# A nanobody against a helical face of cytochrome c

Target, cytochrome c from an unclassified Oceanobacter: MKHLIVLFLLAASAATYAEHPAVEQRQQLFEEIEEQTDYLEQSVDDEHWSEVETTALKLDQQVQRLLTLFPPESSGEGRSRKAVWRHWDAFERDMMSWQMAYRDIAAAAVAEVSNEDALDQITSACRSCHRKYRSLW

Starting nanobody (VHH): QVQLVESGGGLVQAGGTLKLSCAASGSISSFNLMAWYRQAPGKQRELVASIFSGGRTIYADSVKGRFTISKDNAENTLYLRMNSLKPEDTAVYYCKAVRLDSDYLDAYWGQGTQVTVSS

The site was largely helical. On the target, A106, A107, A108, V110 and A111 formed a nonpolar patch, with L57, D60, Q61, Q64 and R103 to one side and the V113–N115 loop, E116 and D117 to the other. The binder's CDR1 lay on the patch, CDR2 met the loop side, and CDR3 stretched from the patch to Q61.

All structures and outcomes here were computed, and none was measured in an assay. Numbering runs sequentially along each chain, without an antibody scheme. Each design was made from, and compared with, the best so far, called the baseline.

## 1. L100V

With L100V in CDR3, the predicted hold of the binder on the target tightened. Leucine had packed against target R103; valine did so too and added A107. The shorter, branched side chain probably sat more snugly against the helix. Although binder R56 lost its salt bridge to target D117 and binder L105 shed some packing, this design became the baseline.

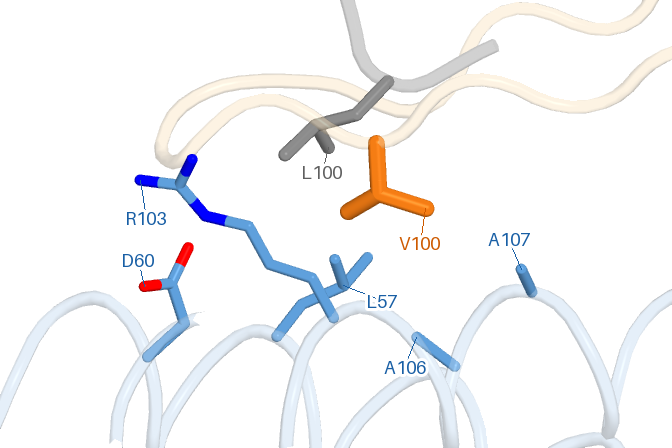
Binder edit L100V beside target R103, A106 and A107, with the old side chain gray, the new one orange and target residues blue. Only one of the repeated predictions is pictured each time, with dashes for its possible hydrogen bonds; a bond that most other predictions lack is treated as absent in the text.

## 2. R56Q

The R56Q variant roughly kept its predicted affinity. In CDR2, arginine had hydrogen-bonded to the backbone of target S114 and rested on E116, whereas glutamine only grazed N115, E116 and D117. Those arginine contacts apparently contributed little. The baseline stayed.

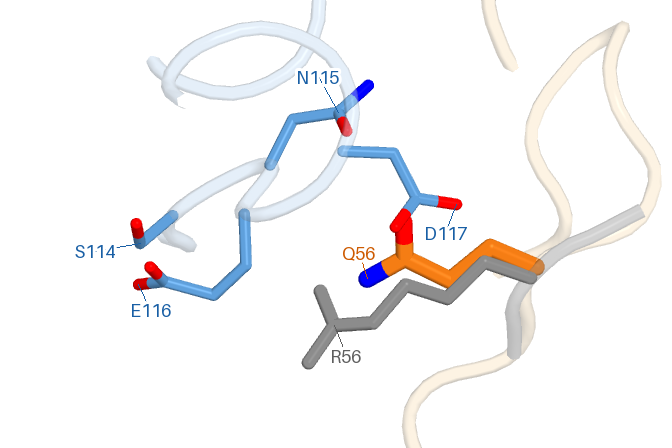
Binder edit R56Q with target S114, N115, E116 and D117.

## 3. N32E

Against the target, N32E made for a far worse predicted binder. This CDR1 asparagine had hydrogen-bonded to target D104 and packed on A107. The variant could not be placed reliably, so its contacts were unknown. Plausibly, replacing a hydrogen-bond donor with a negative charge repelled D104. The edit was dropped.

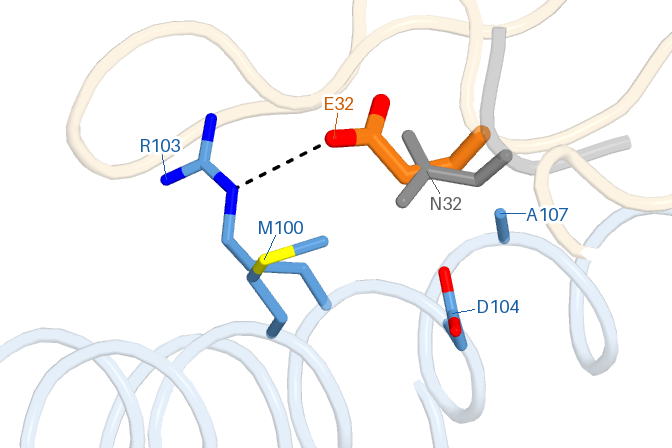
Binder edit N32E with target M100, R103, D104 and A107.

## 4. L33F

L33F in CDR1 was predicted to disfavor complex formation. Leucine had spanned target A107 and A111, but phenylalanine met only A111. A rigid ring probably fitted these low alanines less well, and a new hydrogen bond from binder S53 to target D104 did not compensate. Leucine was retained.

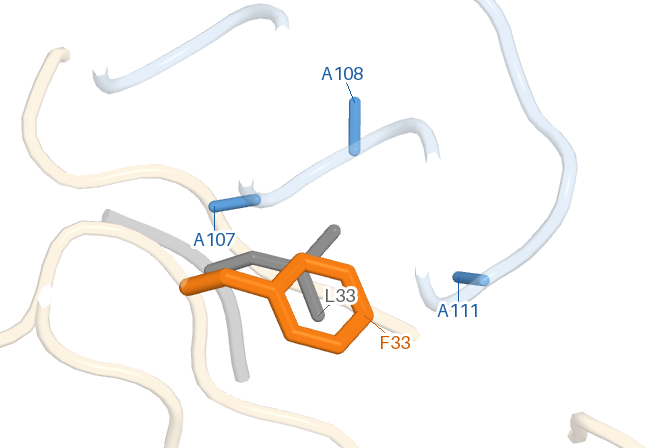
Binder edit L33F with target A107, A108 and A111.

## 5. V98Y

With V98Y, modelled binding weakened sharply, and no dependable arrangement of the complex emerged. The CDR3 valine had sat on target A107 and V110, in the middle of the patch. Tyrosine may have been too bulky to let the surfaces close. The baseline kept valine.

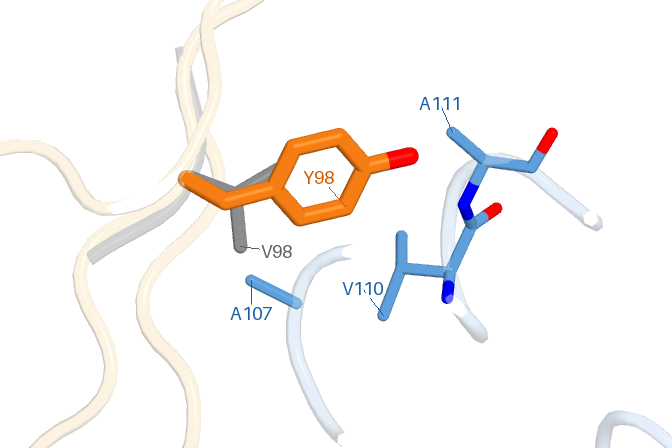
Binder edit V98Y, laid onto the earlier design's pose, with target A107, V110 and A111.

## 6. S102T/D103Y

With S102T/D103Y in CDR3, the computed hold on the target tightened. Serine had hydrogen-bonded to target Q64 and, through its backbone, to Q61. Threonine kept the backbone bond, formed hydrogen bonds to target D60 and R103, and packed against D60, Q61 and Q64. Next to it, tyrosine lay against Q61, which aspartate had only brushed.

Threonine adds a methyl group while keeping a hydroxyl, and tyrosine offers a broad face to a glutamine side chain. Either could have produced the gain. Both entered the baseline.

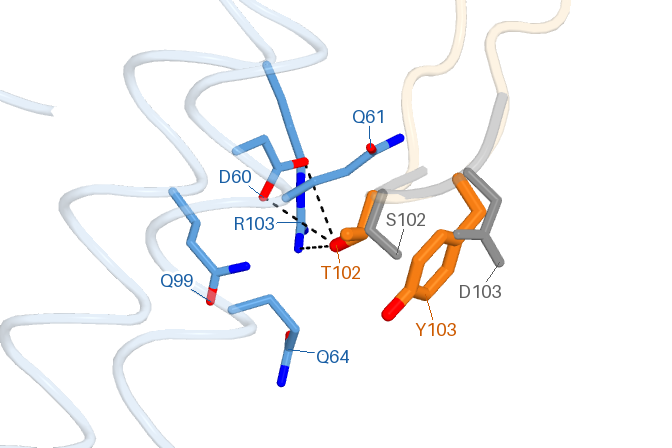
Binder edits S102T/D103Y with target D60, Q61, Q64, Q99 and R103.

## 7. N32S/D101S

The N32S/D101S variant lost predicted affinity. Serine at binder position 32 scarcely reached target D104 and A107, giving up asparagine's hydrogen bond and packing. At CDR3 position 101, serine skimmed target L57, D60 and R103 just as aspartate had. The contacts pointed toward N32S, although the edits were not separated and binder F52 and Y103 also lost packing. Neither edit was kept.

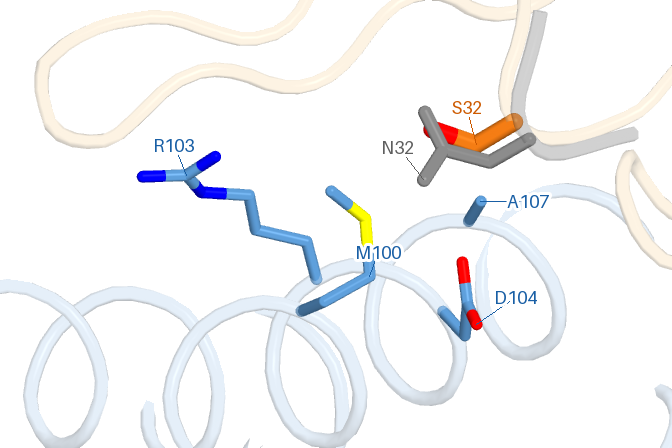
Binder edit N32S with target M100, R103, D104 and A107.

## 8. N32K/L105V

N32K/L105V made for a much poorer binder in the prediction. Lysine replaced asparagine's hydrogen bond with a salt bridge to target D104 and still touched A107. In CDR3, valine kept leucine's contacts with target E53 and V110 and added L57. Binder F52 lost target V113, but the contacts did not account for so large a decline. Pairing opposite charges evidently did not guarantee a gain, and the baseline stood.

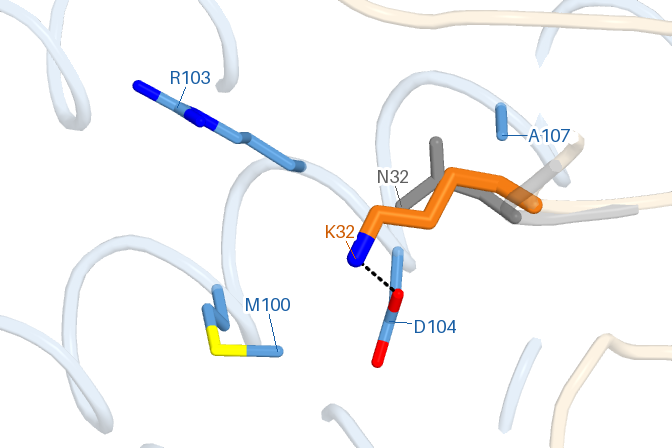
Binder edit N32K with target M100, R103, D104 and A107.

## 9. F52Y/D101L

F52Y/D101L was predicted to disfavor complex formation strongly, and the variant found no trustworthy position on the target. In CDR2, phenylalanine had packed against target A108, V113 and N115, while binder D101 had made only glancing contact. The added hydroxyl may have lacked room, or leucine may have disturbed the CDR3 loop. Both edits were discarded.

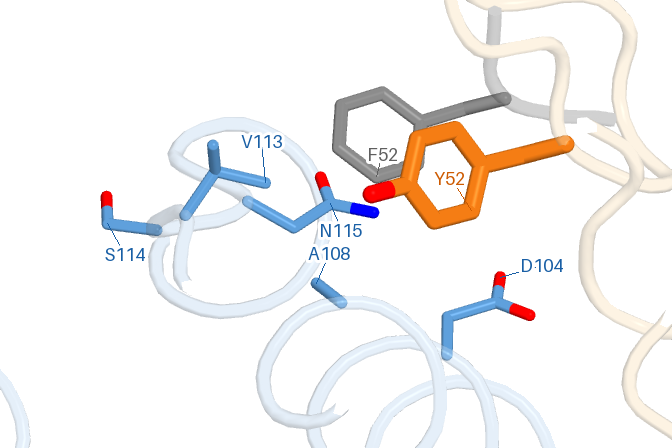
Binder edit F52Y with target D104, A108, V113, S114 and N115.

## 10. F52N/R56H

With F52N/R56H, predicted binding held about steady. Asparagine gave up the ring's packing and merely brushed target N115. Histidine made no lasting contact, whereas arginine in the current baseline formed a salt bridge with target D117. These losses cost surprisingly little, suggesting that CDR2 was not the main anchor. The baseline was unchanged.

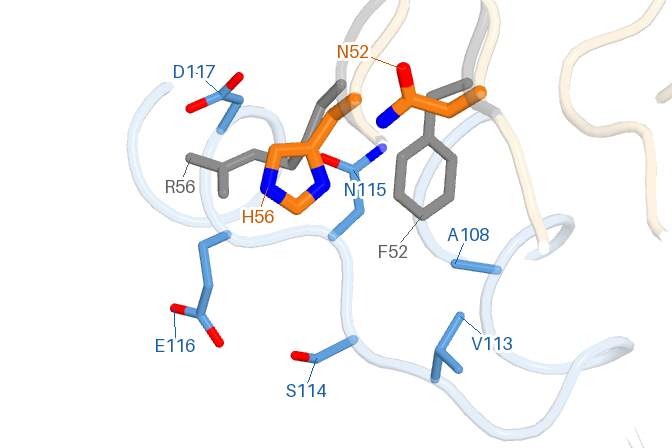
Binder edits F52N/R56H with target A108, V113, S114, N115, E116 and D117.

## 11. L33V/L105V

With L33V/L105V, the modelled hold of the binder tightened. V33 covered target A107 and A111 as leucine had, while V105 traded target E53 and V110 for L57. Hydrogen bonds appeared from binder framework Y37 to the backbone of target A111, and from binder Y103 to target Q64. Smaller side chains may have let the surfaces settle closer, though neither edit was tested alone.

The pair joined the baseline. Since L105V had also been present in design 8, N32K became the likelier cause of that decline.

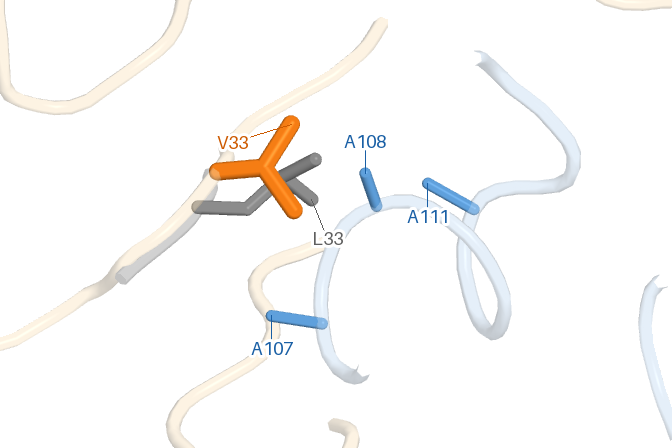
Binder edit L33V with target A107, A108 and A111.

## 12. K96S/V105R

The K96S/V105R variant lost computed affinity. In CDR3, lysine had donated a hydrogen bond to the backbone of target V110, whereas the much shorter serine made no stable contact. Arginine left target L57, packed on E53 and V110, and formed a salt bridge with E53. The lost backbone bond, the added bulk or both could have outweighed that new charge pair. Neither edit went forward.

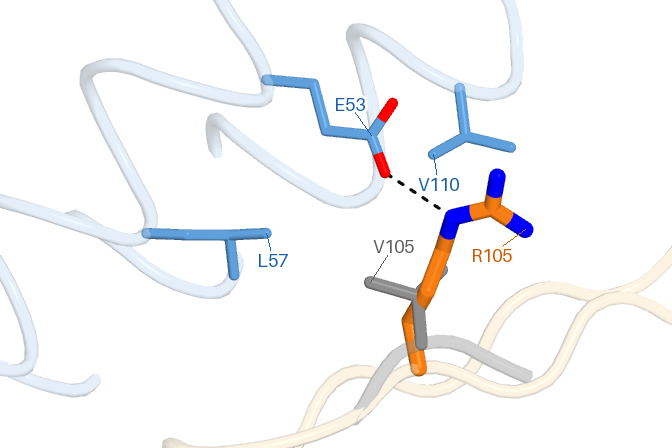
Binder edit V105R with target E53, L57 and V110.

## 13. F52I/V105F

Against the target, F52I/V105F made for a far weaker predicted binder. Isoleucine kept target N115 but lost A108 and V113. Phenylalanine at 105 extended valine's L57 contact to target E53 and V110, yet binder V33 lost target A111 and binder Y103 lost its bond to target Q64.

Design 10 had tolerated losing the ring at 52, so that loss alone seemed an insufficient explanation. Bulk at 105 or isoleucine's branched shape may have shifted the fit. The baseline remained.

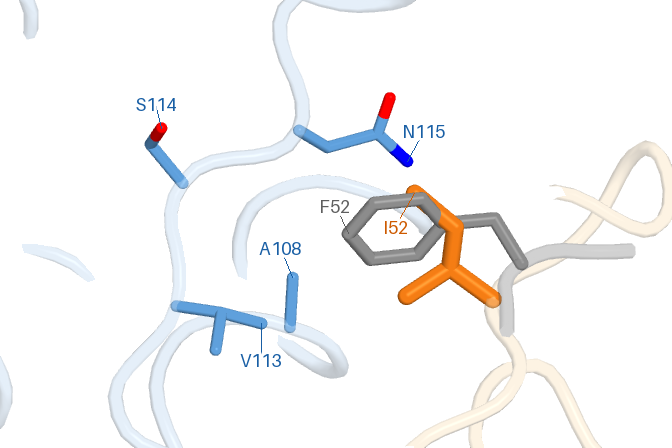
Binder edit F52I with target A108, V113, S114 and N115.

## 14. D101N

D101N was predicted to leave complex formation essentially unaffected. Like aspartate, asparagine only skirted target L57, D60 and R103, although binder Y103 lost its packing on target Q61. The charge at this peripheral position seemed to matter little. Aspartate stayed.

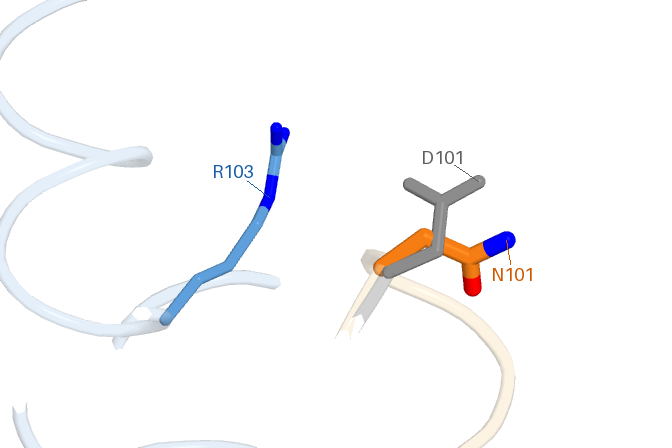
Binder edit D101N beside target R103.

## 15. G54N/D101N

With G54N/D101N, computed binding stayed about level. In CDR2, glycine had made no persistent contact, and asparagine added a hydrogen bond to target D117. Binder N101 behaved as in design 14, so the new bond brought no evident benefit. Polar bonds at an interface's edge often only replace bonds to water. Neither edit was adopted.

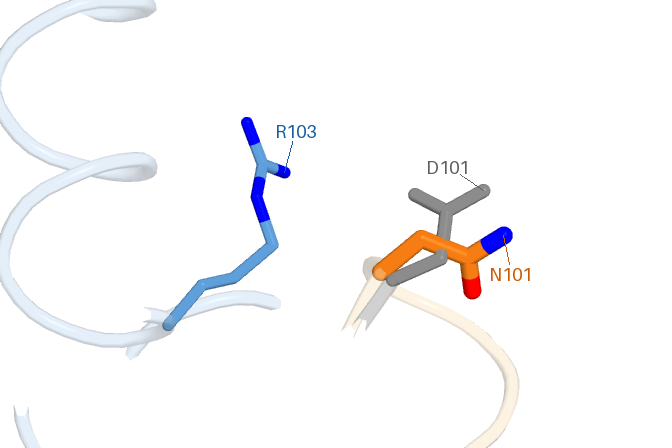
Binder edit D101N, from the G54N/D101N design, beside target R103.

## 16. V100L/Y103A

With V100L/Y103A, the predicted hold on the target loosened greatly. Valine had packed on target R103, A106 and A107, but leucine met only R103. Alanine lost both tyrosine's packing on target Q61 and its bond to Q64, and neighboring binder T102 let go of target D60. Design 1 had already favored valine over leucine, and removing the ring probably compounded the loss. The baseline was kept.

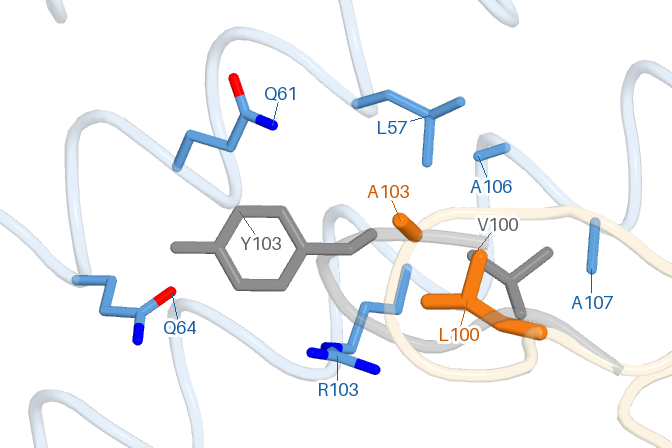
Binder edits V100L/Y103A with target L57, Q61, Q64, R103, A106 and A107.

## The best design and what the target wants

Design 11 was the best overall, carrying L33V/L100V/S102T/D103Y/L105V. It was predicted to bind far better than the starting nanobody, with a confidently modelled interface.

Final sequence: QVQLVESGGGLVQAGGTLKLSCAASGSISSFNVMAWYRQAPGKQRELVASIFSGGRTIYADSVKGRFTISKDNAENTLYLRMNSLKPEDTAVYYCKAVRVDTYYVDAYWGQGTQVTVSS

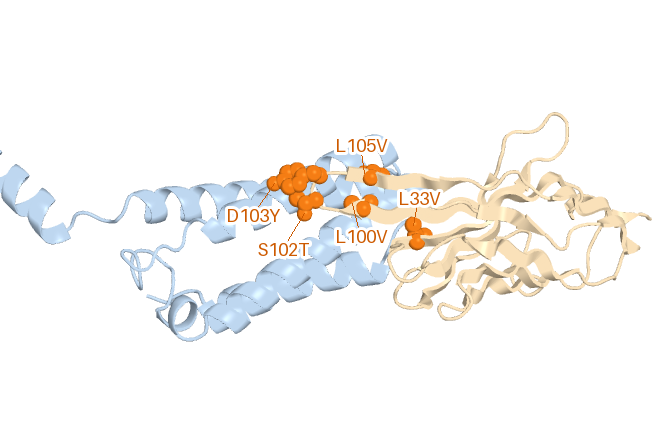
The whole final complex, with the target pale blue, the binder pale orange and side chains that differ from the start as orange spheres.

The predictions favored compact nonpolar side chains over the target's alanine-rich helix and nearby L57, supplied by valines at binder positions 33, 98, 100 and 105. Aromatic rings at 33 and 98 were disfavored, as was leucine at 100 relative to valine. Arginine and phenylalanine at 105 also fared poorly, though only in paired edits.

Around this core, the predictions favored polar groups of suitable reach: binder N32 for target D104, binder T102 for target D60, Q61 and R103, and the ring and hydroxyl of binder Y103 for target Q61 and Q64. Binder K96 and Y37 bonded to the target backbone at V110 and A111, although their separate worth was untested. Every replacement of N32, whether acidic, basic or shorter, came in a poorer design.

Binder positions 54, 56 and 101 tolerated some polar replacements without gain. Position 52 accepted asparagine in one pairing, while designs with tyrosine or isoleucine there did badly. Overall, the predictions favored a close fit along the helices over added bulk, new salt bridges or extra hydrogen bonds at the rim.